# Changing a minibinder against a Pseudomonas phage tail assembly chaperone-like domain-containing protein

Target sequence: MAIFYHLPSRSFLDTAIYSAKSIPTDAVEITRAEQMLLLAGEARGQDIAIGDNGRPALVDPAPDPGAIANQERWWRDEELERVKWLRERHRDELELGISLSLTTAQYSELLAYMQQLRDWPQSANFPDTAHRPVEPSWIAEQEDV

Starting binder: DRFRRLLREFLRELRRAYREFIIAIRKVLENGDGEASEEEIREYYIIFILEVRAIFFKFLRQL

Structure prediction before any mutation:
Amino acid sequence: MAIFYHLPSRSFLDTAIYSAKSIPTDAVEITRAEQMLLLAGEARGQDIAIGDNGRPALVDPAPDPGAIANQERWWRDEELERVKWLRERHRDELELGISLSLTTAQYSELLAYMQQLRDWPQSANFPDTAHRPVEPSWIAEQEDV
Amino acid sequence: DRFRRLLREFLRELRRAYREFIIAIRKVLENGDGEASEEEIREYYIIFILEVRAIFFKFLRQL
């Protein structure tokens, strides 16, 4: 009985289960102890790669571009929601004809920031967090009561 | 789409892991001699559980 790891198919192949003829020639023979260590690493979220010595080894996962993009869409949605009340308050104050909490310039900056957020997933630099839309500095001073 | 495709892949991998586990257990029981069979069954069970955890983690990571 022999056990193999085949990186292209990311499979553990045990000759107790599979015919020896079905084992790819590029599969690497491993011990049961190695199999259990590799599986335990995968169960913790690590990946398996072929090391410099030609043997399978645990590595931290490569960034998943789809997951990073989804995280950035979630950040964008949360940012829009976090600042939406400022726009709604300004509109209510205008409708009621009462004193405005934001200046005309601040309101224009808010609208520009919100539009940049809506456009973020279509930006050439998306999903690079270093290029996220930058909030106007005065927003952090506002409190929702 | 994406979610249904990921779910189908997840279920396919679970079924594969279970099938392999059952095949391994049947072979141990056909050839077993008591205590040695128990240890082999425990090993295959641990392998199966670790595979299930890895499959589940991979599915969650892709969501």

All structures and binding effects here are computed, so however plausible, they remain unmeasured predictions.

## Round 1

Q: What does L63M do at the binder's C-terminus?

A: Predicted affinity holds steady, and the baseline, the best design so far, stays. L63 grazes target N70, while M63 hydrogen-bonds to it through the backbone, which requires no particular side chain.

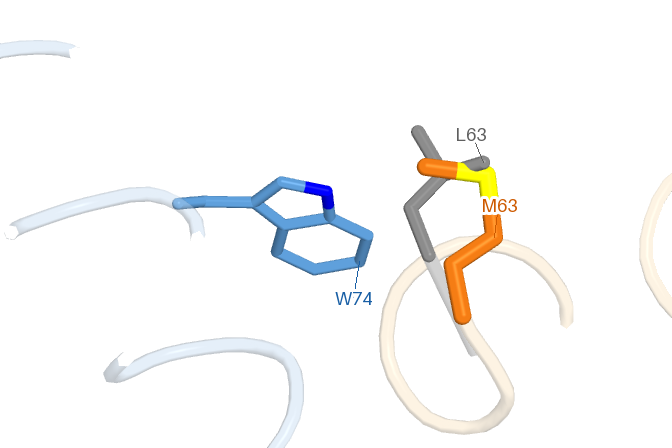
L63M near target W74, with the old side chain gray, the new one orange and target residues blue. The close-ups each come from a single predicted structure, whose polar contacts are dashed; a bond that most other predictions lack is treated as absent in the text.

## Round 2

Q: How does E20R + K27M in helix 1 fare?

A: Predicted affinity falls sharply, so the pair is dropped. Binder E20 lies against target I17 and Y18 and hydrogen-bonds to Y18, whereas R20 keeps only the Y18 packing. Methionine cannot reproduce K27's hydrogen bond to the backbone of target A16. Either loss could loosen the hold on this loop.

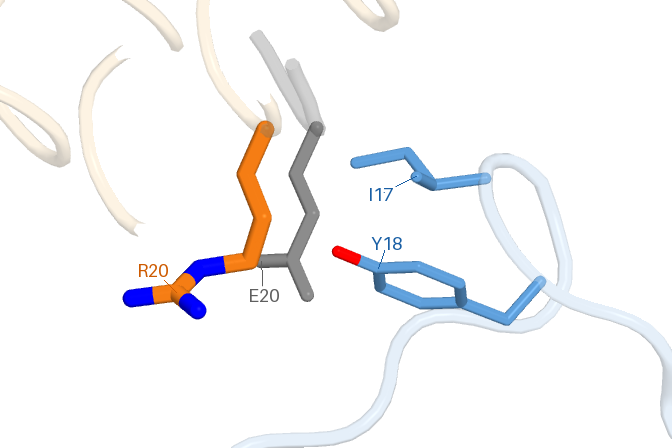
E20R with target I17 and Y18.

## Round 3

Q: What follows from I47L + E51W in helix 2?

A: The variant is a poorer predicted binder and is set aside. Binder I47 rests against target R32, Q35 and L39; leucine trades L39 for M36. W51, though much larger than glutamate, still meets only L39. A new hydrogen bond from binder R16 to target S11 does not compensate. Side-chain shape may matter, but neither change is isolated.

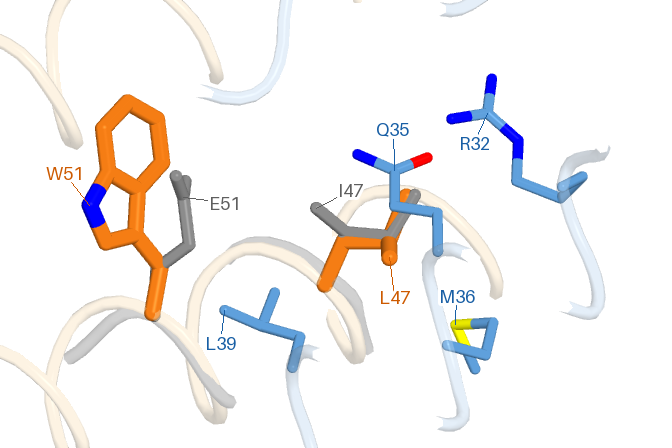
I47L + E51W with target R32, Q35, M36 and L39.

## Round 4

Q: What happens with I47S + R61L?

A: By the model, this design is far less likely to bind, and the baseline stands. No reliable bound arrangement emerges, so the new contacts are unknown. Serine removes most of the nonpolar bulk at binder position 47. Leucine can form neither R61's salt bridge to target D47 nor its hydrogen bond to the target G45 backbone. Both losses may contribute.

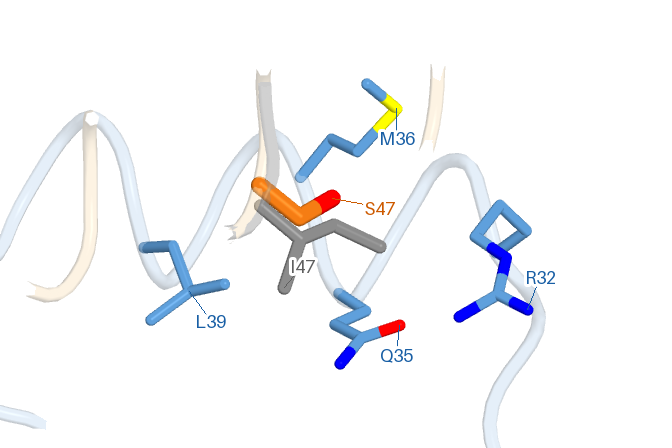
I47S, laid onto the earlier design's pose, with target R32, Q35, M36 and L39.

## Round 5

Q: What is the effect of R53A in helix 2?

A: Predicted affinity rises, and R53A enters the baseline. Arginine leans on target A43, which alanine only brushes, while binder L50 gains contact with target M36. Removing a positive charge near target R44 may help, or the helix may simply seat better.

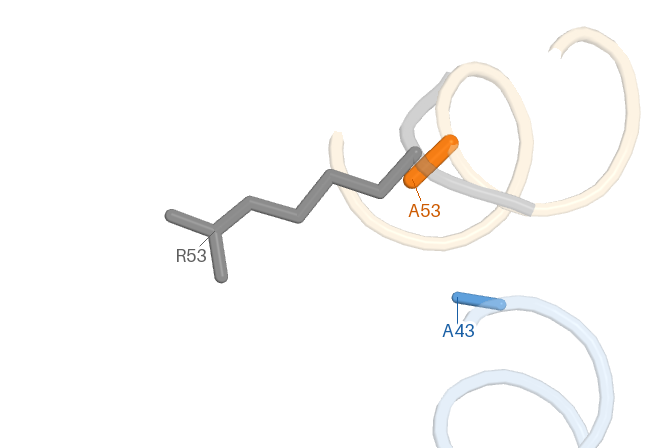
R53A with target A43.

## Round 6

Q: How does R61W + L63N compare with the baseline?

A: The pair is predicted to diminish binding and is discarded. W61 loses arginine's links to target G45 and D47, and N63 lacks the backbone hydrogen bond that L63 makes to target N70 in this baseline. Binder Y44 gains packing with target D14. The lost salt bridge is a likely cause, though not tested alone.

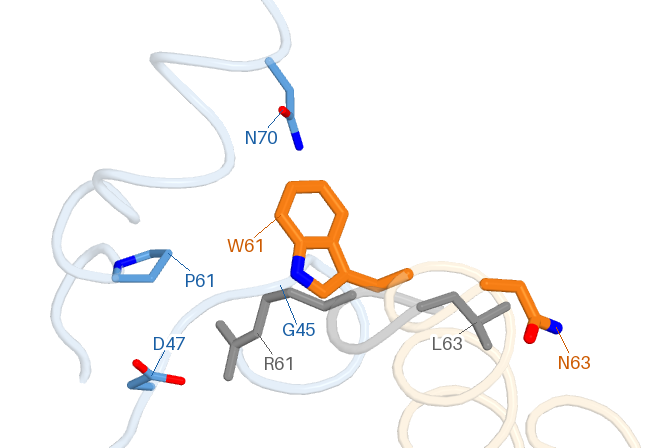
R61W + L63N with target G45, D47, P61 and N70.

## Round 7

Q: What comes of R26K + I47V, one change in each helix?

A: Together they are predicted to stabilize the complex, and both join the baseline. Binder position 26 makes no lasting target contact with either residue. V47 keeps target Q35 and M36 but gives up R32 and L39. Binder Y44 settles against target D14, while binder E43 loses a salt bridge to target R32. Compact valine may fit more comfortably, but the contacts do not clearly explain the gain, and neither change can claim it alone.

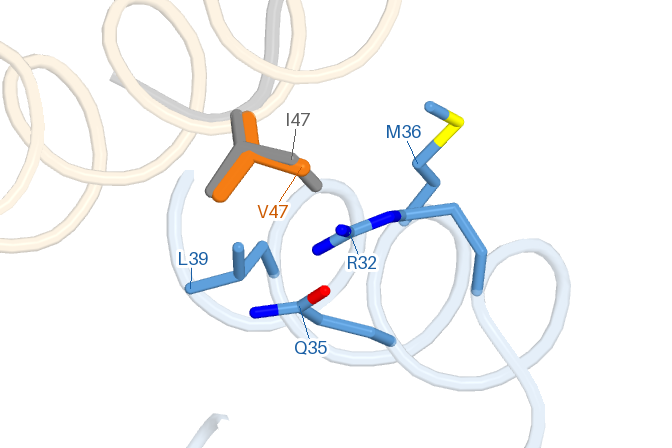
I47V with target R32, Q35, M36 and L39.

## Round 8

Q: What does A53M do?

A: Predicted affinity is essentially unchanged, so alanine stays. Methionine restores fuller contact with target A43 without benefit. Since a long neutral side chain is tolerated, arginine's earlier drawback may be its charge more than its length.

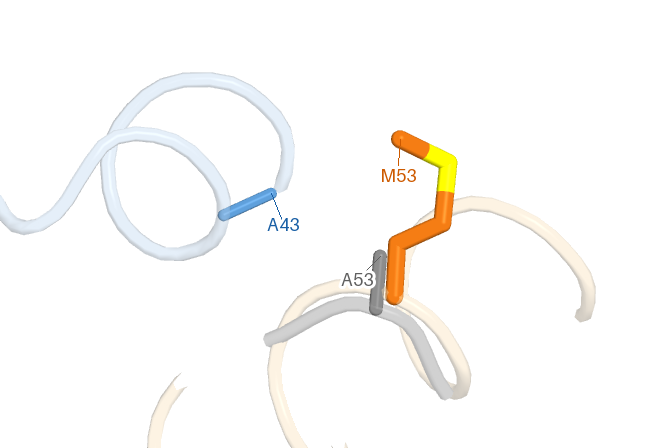
A53M with target A43.

## Round 9

Q: How does F57Y near the end of helix 2 fare?

A: It is an equally good predicted binder, and F57 remains. Both rings lie against target R44 and G45, so the added hydroxyl seems to offer little. Binder R61 loses its hydrogen bond to the G45 backbone at no evident cost.

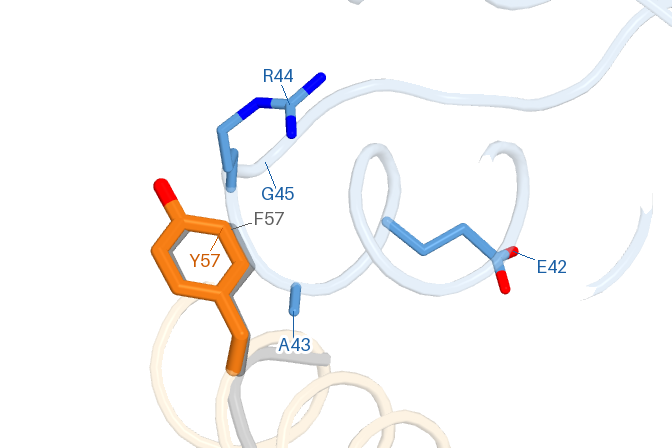
F57Y with target E42, A43, R44 and G45.

## Round 10

Q: What happens with V47W?

A: The change is predicted to destabilize the complex severely and is rejected. Tryptophan keeps target Q35 but loses M36. Its binder neighbors suffer too: E43 parts from target M36, and E51 from target L39. The bulky ring probably wedges the helices apart.

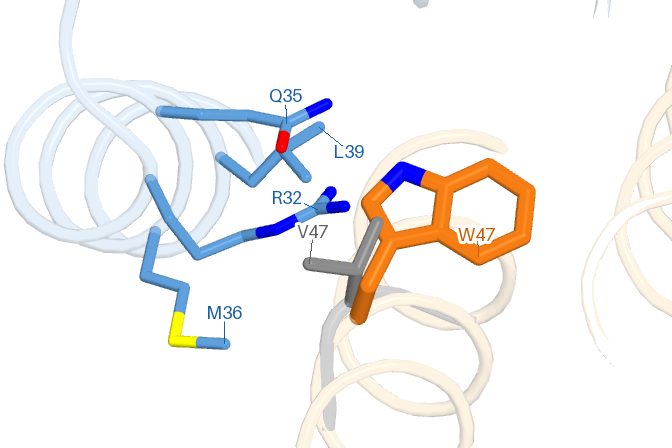
V47W with target R32, Q35, M36 and L39.

## Round 11

Q: What do the charge reversals E39R + E51K in helix 2 do?

A: The design is about as likely to bind, by the model, and the baseline is kept. Binder position 39 stays clear of the target. K51 touches target L39 just as glutamate does, suggesting that this contact uses the side chain's carbon stem. Binder E43 regains its salt bridge to target R32 without a net gain.

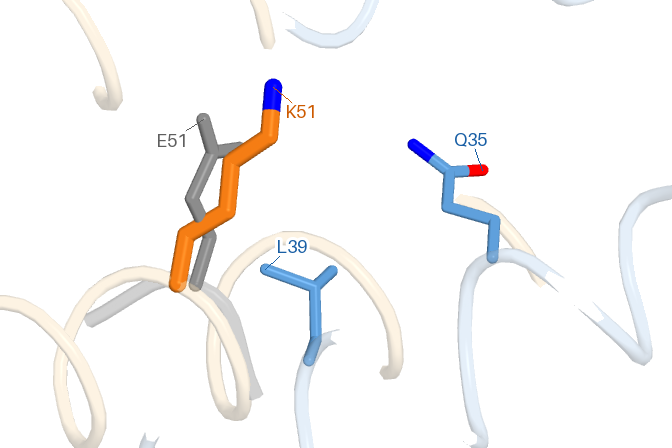
E51K with target Q35 and L39.

## Round 12

Q: What is the effect of N31E at the end of helix 1?

A: Predicted affinity stays level, and the change is not adopted. Neither residue engages the target. Binder F57 loses contact with target R44, apparently harmlessly.

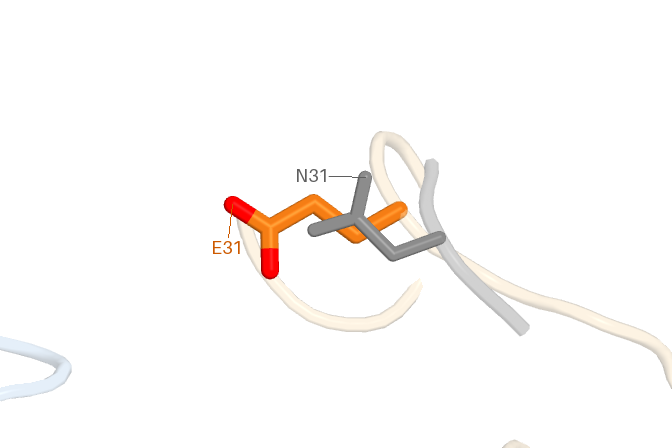
N31E, with no target residue close enough to draw.

## Round 13

Q: How does E43Q in helix 2 compare?

A: It is predicted neither to boost nor to diminish binding, so E43 stays. Glutamine retains the contact with target M36 and adds one with R32. A negative charge appears unnecessary here.

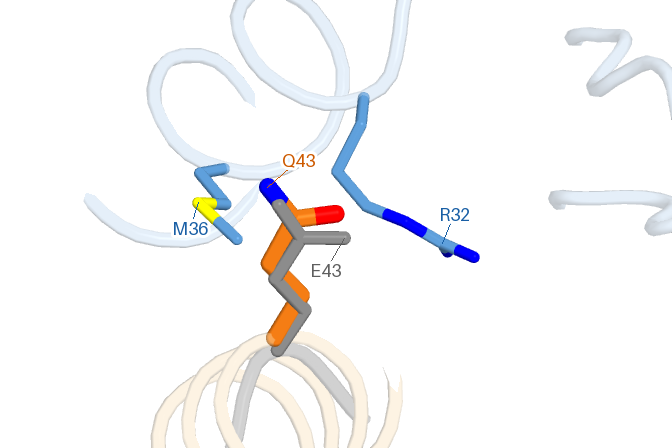
E43Q with target R32 and M36.

## Round 14

Q: What follows from D1S + E38R, at the N-terminus and in helix 2?

A: The predicted stability of the complex is much the same, and the baseline holds. Neither position has a persistent target contact before or after. Binder E43 gains contact with target R32, and binder R61 again loses its hydrogen bond to target G45.

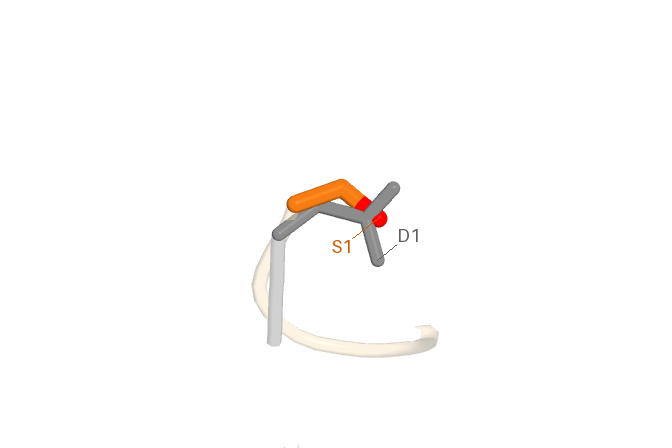
D1S, with no target residue close enough to draw.

## Round 15

Q: What comes of E30A + R42E, one change in each helix?

A: The result is a comparable predicted binder and is not carried forward. Old and new residues all stay off the target, which probably explains why their charges matter little.

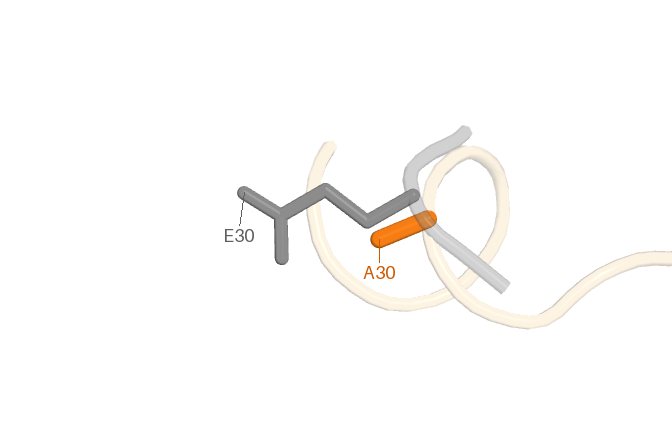
E30A, with no target residue close enough to draw.

## Round 16

Q: What does L50A + R61E in helix 2 do?

A: Predicted affinity falls steeply, and the pair is abandoned. Binder L50 spans target M36, L39 and A40, but alanine no longer reaches A40. E61 forfeits both of arginine's links and may be repelled by target D47. Binder E43 also loses target M36, and binder Y44 its hydrogen bond to target R32. Reduced nonpolar packing and reversed charge could each contribute.

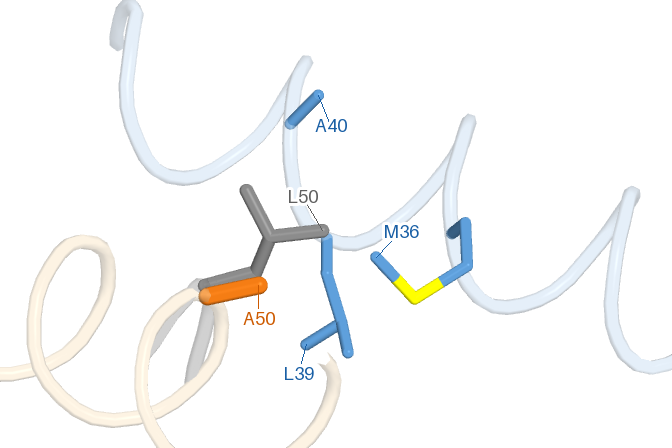
L50A with target M36, L39 and A40.

## The final design

The best design is the baseline from round 7, carrying R26K + I47V + R53A. It is a better predicted binder than the start, with a confidently modelled interface.

Final binder: DRFRRLLREFLRELRRAYREFIIAIKKVLENGDGEASEEEIREYYIVFILEVAAIFFKFLRQL

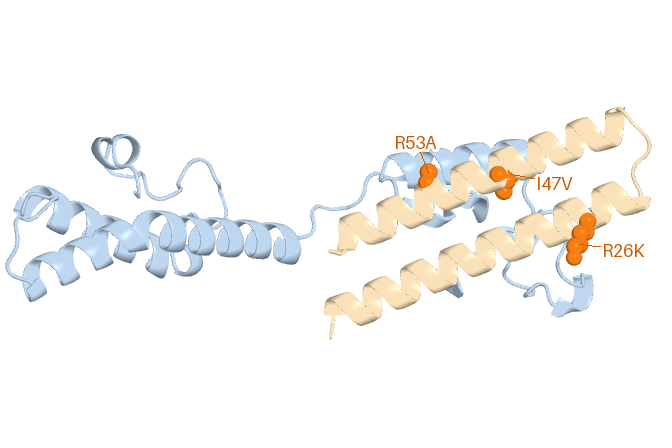
The whole final complex, with the target pale blue, the binder pale orange and side chains that differ from the start as orange spheres.

## What this target wants

The predictions favor nonpolar side chains against the target helix bearing Q35, M36, L39 and A40: compact valine at binder position 47 and leucine at 50, supported by I46. Further along, they favor a neutral residue at 53 and accept phenylalanine or tyrosine at 57. Binder positions 43 and 51 tolerate altered charge.

Polar contacts flank this core. Binder Y44 hydrogen-bonds to target D14 and R32, and binder R61 pairs with target D47. In helix 1, E20 and K27 hydrogen-bond to the target's A16–Y18 loop, while I23 and A24 cover target I17. Positions 23, 24, 44 and 46 are never varied, so their case rests on modelled contacts alone.

The clearest thing to avoid is tryptophan at binder position 47. Replacing E20, K27, L50 or R61, or putting serine at 47, also looks risky, although each is tested only alongside another change. Changing charges away from the interface offers little predicted benefit.